The starting design is a 64-residue minibinder with three helices, modelled against a DUF4913 domain-containing protein from Streptomyces.

Target: MPTMSAEHPEDPEVQEEPAPPTQPEADGTDEDDQEAESKPQFILYLDGAEYVQQLRRLTLWVHHVLLPVYGSEVTSSTPWCTRWWEHAEAVVRLHGLWLAWGDLTGPGSDALGPATWHRDHLTSVMNTLRGTDGPFAGCKPGIHRKSDPFPIGEADPFAP

Starting design: SDLEQLQSYLDQMAKYVAERDKKGFDETARKFLKLHAALFKSGKLSHRNANYFFGRFLNLVDAN

Modelled complex:
């Protein structure tokens, strides 16, 4: 690999390596990689400041990575709520989709990761959220409509 | 190259974090996001590289 070291990083499609120059065997000092969080937790396990942080990160991913490519036309049969984060089901399902994306396309993943993610996770989540029976079905274009509360019943029906 | 441009925006954002320049950060972030999405949508950015660069962007957002 004669001249690649001089001007440009390796082929951006290299599947074994993280991309480019911040993946340094020679760096030696990598405090940004040693931040407290080593692996994101599923948002259902979080509250307070950690929840807010993960929701912000998720929202940025949804708006700037997921929807630009996979956001199909919004119709009454394929609804989408522009305030989707107000729907708890959407938050937890989209976060799960993003975590799966990280595992299947991140460092250490194999060449089948993208195909697996499309087949097993993207299709399932988007069909569920955008179905006529899904959480967005009651929302109007640009207007979030909060669903009626689910009729849970007694909080503890077996309490003595 | 397109990857070098993504990296240049990330380096620029890192400098704006250090300088506490929120406006510079925000403008550079918009350029990064536009380029990242365009490259990913057109197939010029693999899922692995999209994940790598976007993860670094999010870490800078957290630090800003």
């Amino acid at each position: 690999m004669p001249t690649m070291s001089a001007e440009h990083p390796e082929d951006p499609e290299v599947q074994e390596e993280p991309a480019p120059p911040t993946q340094p065997e020679a760096d030696g000092t990598d405090e940004d990689d040693q931040e407290a969080e080593s692996k994101p937790q599923f948002i259902l396990y979080l509250d307070g400041a950690e929840y807010v942080q993960q929701l912000r990160r998720l929202t940025l991913w949804v708006h700037h990575v997921l929807l630009p490519v996979y956001g199909s036309e919004v119709t009454s049969s394929t609804p989408w709520c522009t305030r989707w984060w107000e729907h708890a089901e959407a938050v937890v399902r989209l976060h799960g989709l993003w975590l799966a994306w990280g595992d299947l396309t991140g460092p250490g993943s194999d060449a089948l990761g993208p195909a697996t993610w499309h087949r097993d996770h993207l299709t399932s989540v988007m069909n569920t959220l955008r179905g006529t029976d899904g959480p967005f079905a009651g929302c109007k274009p640009g207007i979030h409509r909060k669903s009626d509360p689910f009729p849970i019943g007694e909080a503890d029906p077996f309490a003595p | 190259s397109d990857l070098e441009q993504l990296q240049s925006y990330l380096d620029q954002m890192a400098k704006y974090v250090a300088e506490r320049d929120k406006k510079g950060f925000d403008e550079t972030a918009r350029k990064f996001l536009k380029l990242h999405a365009a490259l990913f949508k057109s197939g010029k950015l693999s899922h692995r590289n999209a994940n790598y660069f976007f993860g670094r962007f999010l870490n800078l957002v957290d630090a800003n």

The binder's third helix makes most of the contacts. Its H47 and R48 meet the target around W101 to W117, F54 lies against the target's L60, W61, H64 and V65, and N59 and D62 bond with the target's R57. From the second helix, the binder's L33, F40 and K41 cover the target's H64, V65 and V69.

Every structure and outcome here comes from prediction, and none was measured in a lab. Each step makes one or more replacements in the running best, which is initially the starting design.

## Step 1: L3A

The binder's L3, in the first helix, has no lasting contact with the target. Bearing the L3A replacement, the binder is predicted to bind with about the same strength. The pose shifts, but alanine finds no partner either, so the larger side chain seems dispensable here. The running best is unchanged.

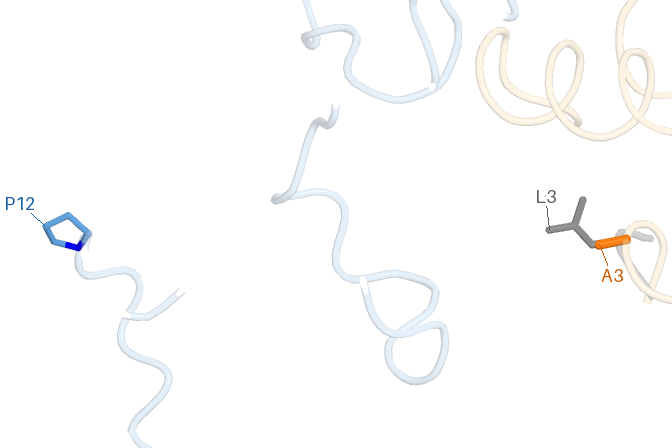
L3A near the target's P12, with the old side chain in gray, the new one in orange and target residues in blue. Only one of the repeated predictions is pictured each time, with dashes for its possible hydrogen bonds; only those that persist from model to model count as bonds in the text.

## Step 2: K41D

K41, in the second helix, rests against the target's V69. In silico, K41D should lower affinity sharply. The variant has no reliable placement on the target. Lysine's long carbon stem can cover a valine, while aspartate probably puts a charge too close to that nonpolar surface. K41 stays.

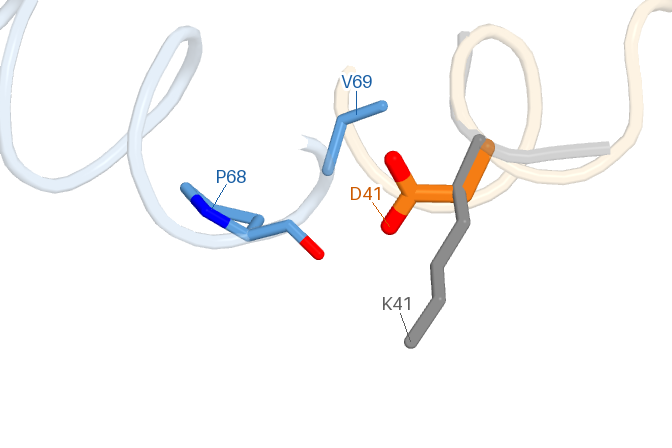
K41D laid onto the earlier pose, beside the target's P68 and V69.

## Step 3: L33I, N49E, F54W and D62Y

The binder's L33 touches the target's H64, and N49 has no regular partner. F54 sits among the target's L60, W61, H64 and V65, while D62 hydrogen-bonds to Q53 and forms a salt bridge with R57. The variant's predicted grip is far looser than before, and no convincing pose emerges. Tryptophan may crowd the F54 site, and tyrosine cannot make the salt bridge, but the effects cannot be separated. All four are dropped.

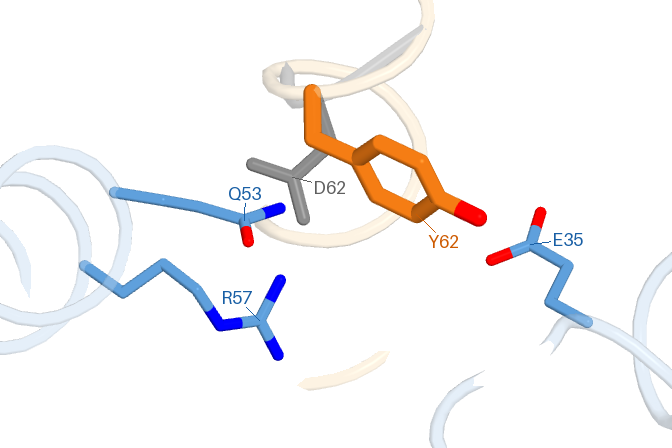
D62Y laid onto the earlier pose, with the target's E35, Q53 and R57.

## Step 4: E4Y

E4 is a first-helix residue without a steady partner on the target. Bearing E4Y, the binder is expected to bind about as strongly as before. The pose moves, yet the tyrosine settles against nothing, and an aromatic ring presumably needs a surface to cover before it can help. E4 is retained.

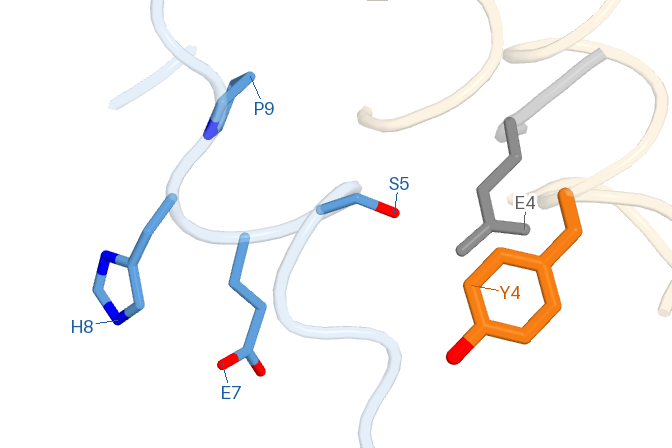
E4Y with the target's S5, E7, H8 and P9.

## Step 5: R48H

R48, near the start of the third helix, hydrogen-bonds to the target's loop residue S109, including its backbone. In silico, R48H should raise affinity greatly. Histidine keeps a hydrogen bond to S109 and also nestles against the target's T105 and P114. As the pose shifts, the binder's H47 gains a hydrogen bond to the target's Y70. A compact ring that offers both a polar atom and a flat face appears to suit this corner better than a long, flexible arginine. This variant becomes the running best.

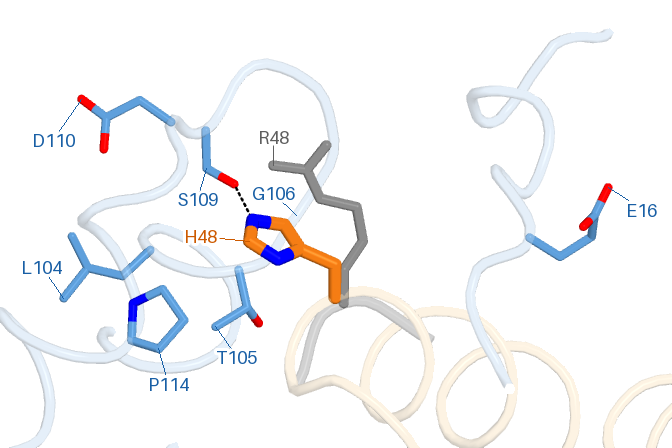
R48H among target residues including T105, S109, D110 and P114.

## Step 6: A50E

The binder's A50, in the third helix, sits against the target's W101. The A50E variant's modelled grip is much looser than before, and its position on the target becomes uncertain. A methyl group fits easily beside a tryptophan ring, whereas glutamate likely brings too much bulk and a charge that is costly to bury. A50 stays.

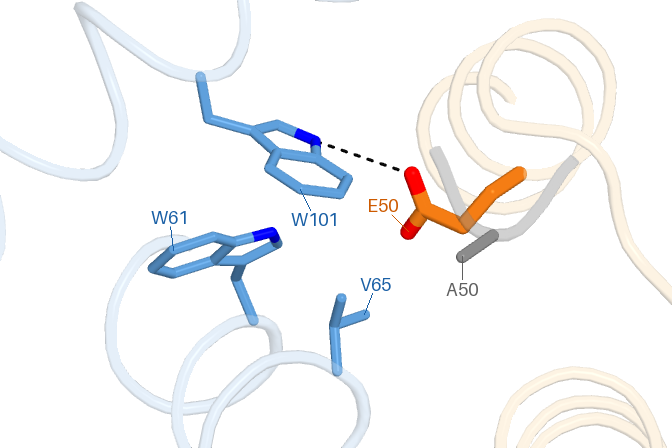
A50E beside the target's W61, V65 and W101.

## Step 7: L33N, K41L, A50W and L58Y

The binder's L33, K41 and A50 touch the target's H64, V69 and W101, respectively. L58 lies against the target's R57, L60 and W98, with a backbone hydrogen bond to R57. Bearing these replacements, the binder is predicted to bind far less strongly, with no dependable pose. Tryptophan at position 50 would fit the idea that space there is tight, though any of the four could contribute. None is kept.

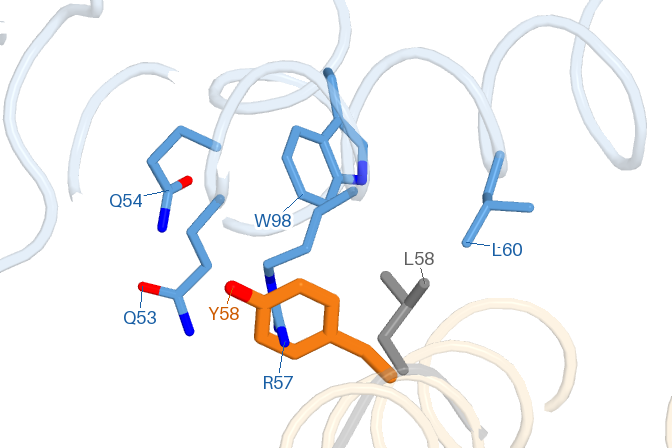
L58Y laid onto the earlier pose, with target residues including R57, L60 and W98.

## Step 8: D62R

D62, at the far end of the third helix, hydrogen-bonds to the target's Q53 and pairs with the positive charge of its R57. In silico, D62R should lower affinity steeply. The complex loses any well-defined arrangement. Reversing the charge sets arginine against arginine, probably turning an attraction into a repulsion. The aspartate remains.

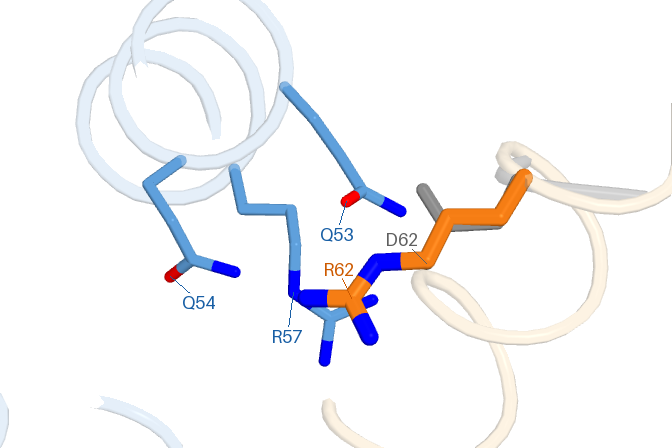
D62R laid onto the earlier pose, facing the target's Q53, Q54 and R57.

## Step 9: F57Q

The binder's F57, in the third helix, only grazes the target's L60. The F57Q variant's predicted grip is far looser than before. Glutamine makes no steady contact, and the damage spreads: the binder's N51 loses a hydrogen bond to the target's T105, F54 leaves H64, and L58 loses its backbone bond to R57. Phenylalanine may support the binder's own core and so hold the third helix in position. F57 stays.

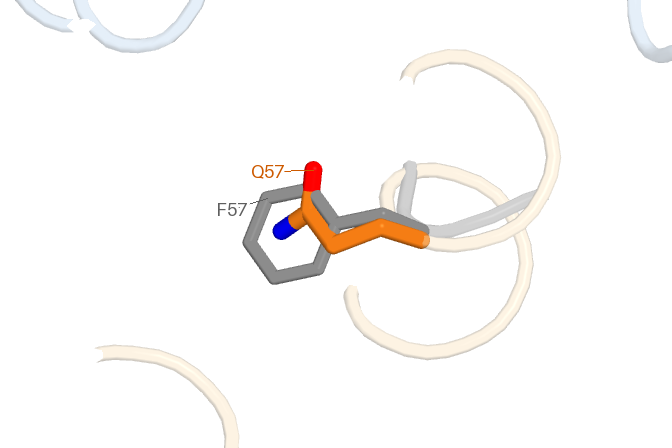
F57Q with the old binder laid onto the new pose and no target residue close enough to draw.

## Step 10: L3V, F57L, L58I and D62Y

In the running best, L3 touches the target's E16 and F57 brushes L60. L58 meets the target's R57, L60 and W98, and D62 bonds with Q53 and R57. Bearing all four replacements, the binder is expected to bind much less strongly, and it finds no trustworthy pose. Losing the salt bridge is a plausible cause, but reshaping positions 57 and 58 could matter too. The set is discarded.

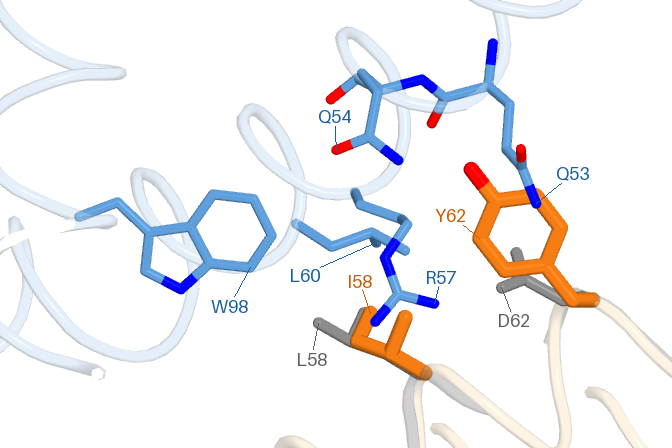
D62Y and L58I laid onto the earlier pose, with the target's Q53, Q54, R57, L60 and W98.

## Step 11: L33T, A37V, G43Y and N49Y

The binder's L33 and A37 touch the target's H64 and P68, respectively. G43, in a loop, has no partner, and N49 skims the target's E16 and P18. In silico, these replacements should lower affinity.

T33 still meets H64, V37 reaches H64 and P68, Y43 stays free, and Y49 lightly touches the target's P18, P20 and P21. In the shifted pose, the binder's N59 gains a hydrogen bond to R57, but H47 loses one to W101 and N51 loses one to T105. Those losses may outweigh the gains, though no single replacement can be blamed. The running best stands.

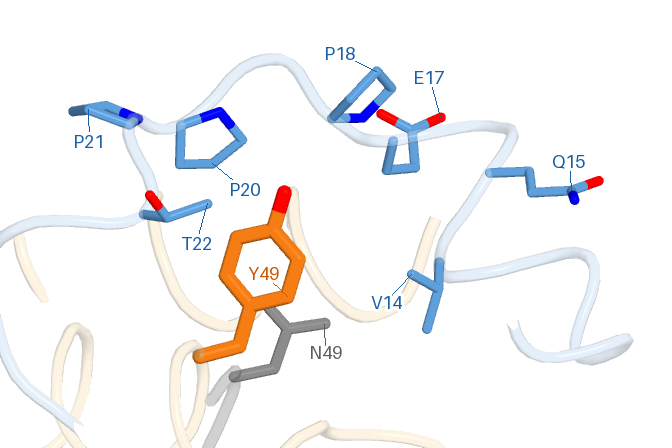
N49Y beside target residues including P18, P20 and P21.

## Step 12: S46D

S46 sits in the loop just before the third helix and has no lasting target contact. The S46D variant's computed grip is tighter than before. Aspartate has no partner either, but the pose shifts and the binder's H47 comes to rest against the target's Y70. Aspartate often stabilizes the start of a helix, but so does serine, and the contacts leave the gain largely unexplained. S46D joins R48H in the running best.

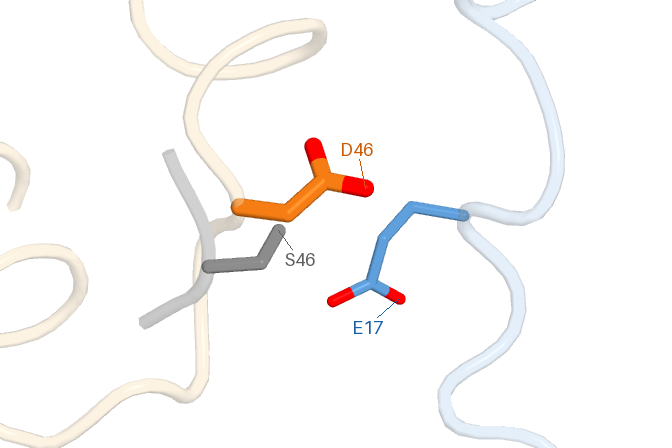
S46D near the target's E17.

## Step 13: L58R

The binder's L58 lies against the target's L60, W98 and R57. Bearing L58R, the binder is predicted to bind far less strongly, and no pose can be assigned with confidence. Arginine would bring a positive charge next to R57 and disturb a largely nonpolar contact, which likely explains the drop. Leucine stays.

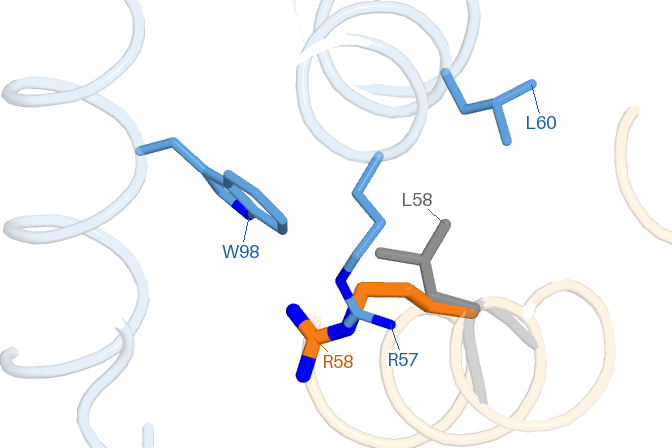
L58R laid onto the earlier pose, among the target's R57, L60 and W98.

## Step 14: N51V

N51, in the third helix, touches the target's W101 and hydrogen-bonds to T105, including its backbone. In silico, N51V should lower affinity by a wide margin. The binder's placement becomes unreliable. Valine is similar in size, but its side chain cannot form hydrogen bonds, suggesting that this spot needs a polar group. N51 is retained.

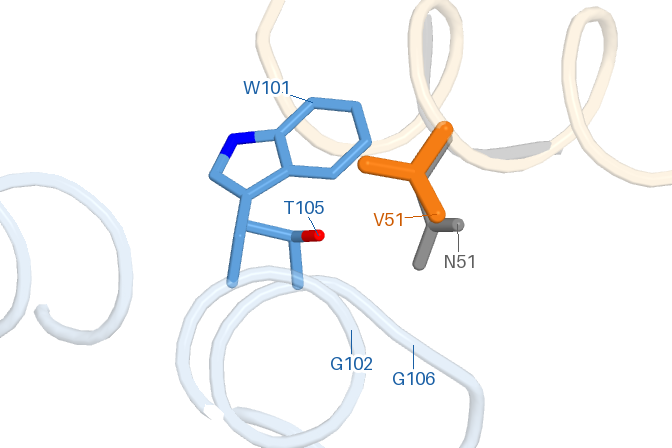
N51V laid onto the earlier pose, with the target's W101, G102, T105 and G106.

## Step 15: K22H, K23A, G24S and G55E

K22, K23 and G24 in the second helix, and G55 in the third, all lack steady contact with the target. This variant's predicted grip is tighter than before.

E55 forms a salt bridge with the target's R57, while the other three remain unengaged. The pose shifts, and the binder's F40 gains the target's Y70 and W101. H47 trades its hydrogen bond to W101 for close packing there, and loses its packing against Y70 and T105. The salt bridge is an attractive explanation, but replacing glycines may also stiffen the helices, and no replacement was tested alone. All four enter the running best.

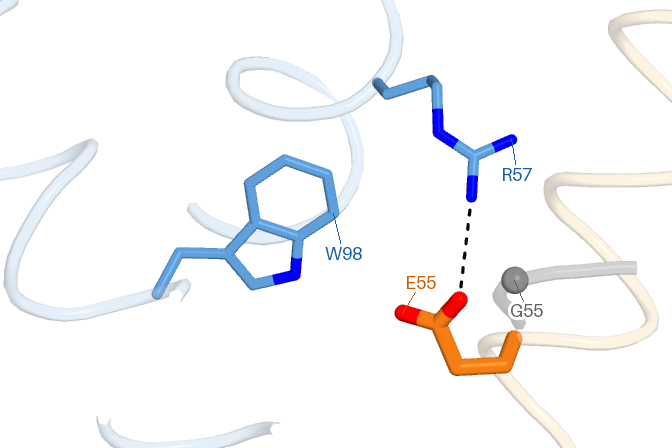
G55E with the target's R57 and W98.

## Step 16: A14Y

A14, in the first helix, has no regular target contact. Bearing A14Y, the binder is expected to bind with essentially unchanged strength. The tyrosine also goes without a partner, so its added surface apparently buys nothing. The running best keeps A14.

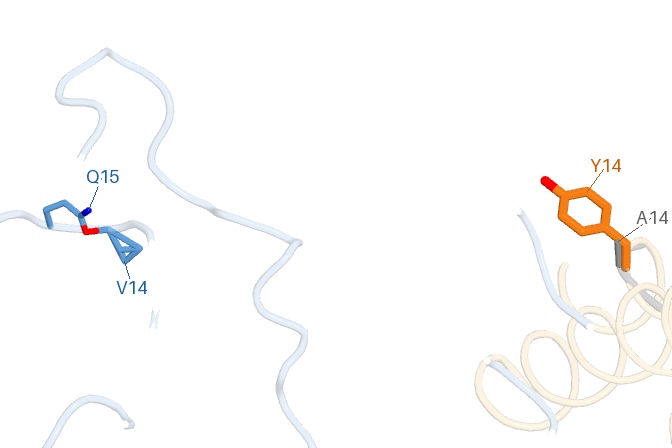
A14Y near the target's V14 and Q15.

## Step 17: L33H, H36W, H47L and F54M

The binder's L33 touches the target's H64, and H36 just reaches V65. H47 hydrogen-bonds to the target's Y70 and lies against W101, P114 and H118, while F54 covers L60, W61, H64 and V65. In silico, this combination should lower affinity drastically, and it yields no credible pose. Leucine cannot make histidine's hydrogen bond and methionine lacks phenylalanine's broad face, but the individual costs are unknown. All four are dropped.

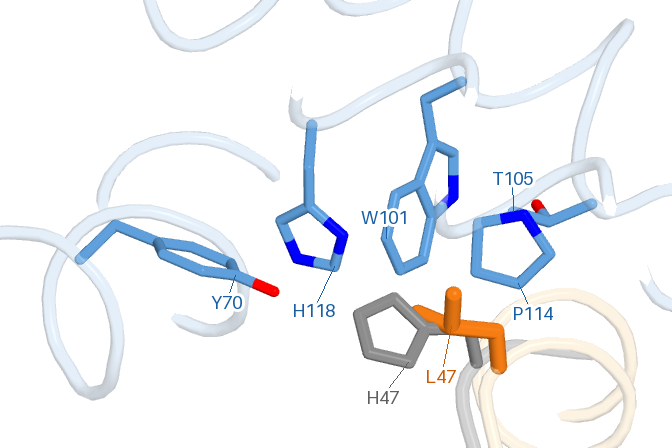
H47L laid onto the earlier pose, with the target's Y70, W101, T105, P114 and H118.

## Step 18: A37V

A37, in the second helix, now makes only glancing contact with the target's H64. The A37V variant's modelled grip is looser than before. Valine presses against the target's P68 and the binder's N51 gains a hydrogen bond to T105, but V61 loses contact with the target's R56. The branched side chain may nudge the binder out of position or sit less comfortably in a helix, and it may have contributed to the decline in step 11. A37 stays.

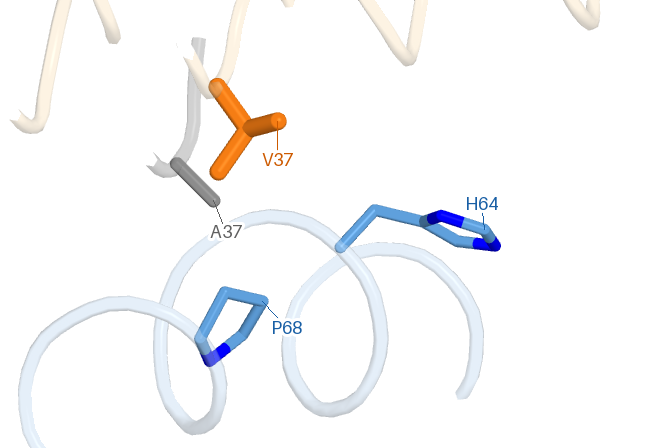
A37V beside the target's H64 and P68.

## What this target wants

The overall best is the design from step 15, carrying K22H, K23A, G24S, S46D, R48H and G55E. It has a confidently modelled interface and is predicted to bind far more strongly than the starting design.

Final design: SDLEQLQSYLDQMAKYVAERDHASFDETARKFLKLHAALFKSGKLDHHNANYFFERFLNLVDAN

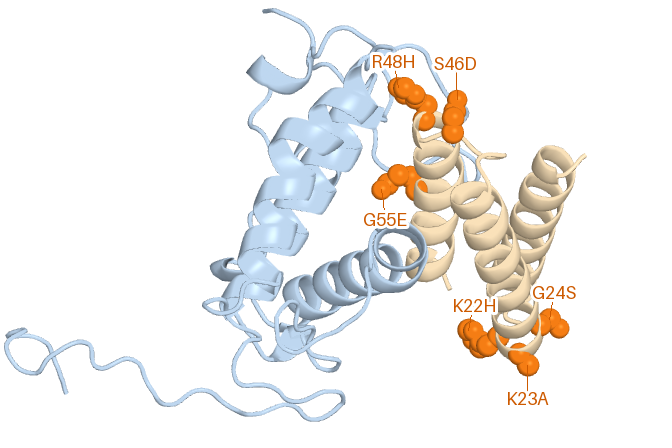
The final complex, with the target in pale blue, the binder in pale orange and side chains that differ from the start as orange spheres.

The predictions favor a binder whose third helix matches three neighboring patches. At one end, compact polar side chains work well: the binder's H47 bonds to the target's Y70, H48 fits against T105 and P114 while bonding to S109 and D110, and N51 bonds to W101 and T105. Aspartate is preferred to serine at position 46, just ahead of them.

In the middle, the predictions favor nonpolar side chains. The binder's F40 covers the target's V65, V69, Y70 and W101, F54 covers L60, W61, H64 and V65, and L33, L58 and V61 extend that surface, though of these only L58 was changed on its own. Alanine suits positions 37 and 50, and F57 appears important despite its slight contact.

At the other end, the target's R56 and R57 call for acidic or polar partners, supplied by the binder's D62, E55 and N59. The predictions argue against positive charge at binder positions 58 and 62, negative charge at 41 and 50, and giving up the hydrogen bonding at 51, while extra aromatic bulk on the first helix brings no expected benefit.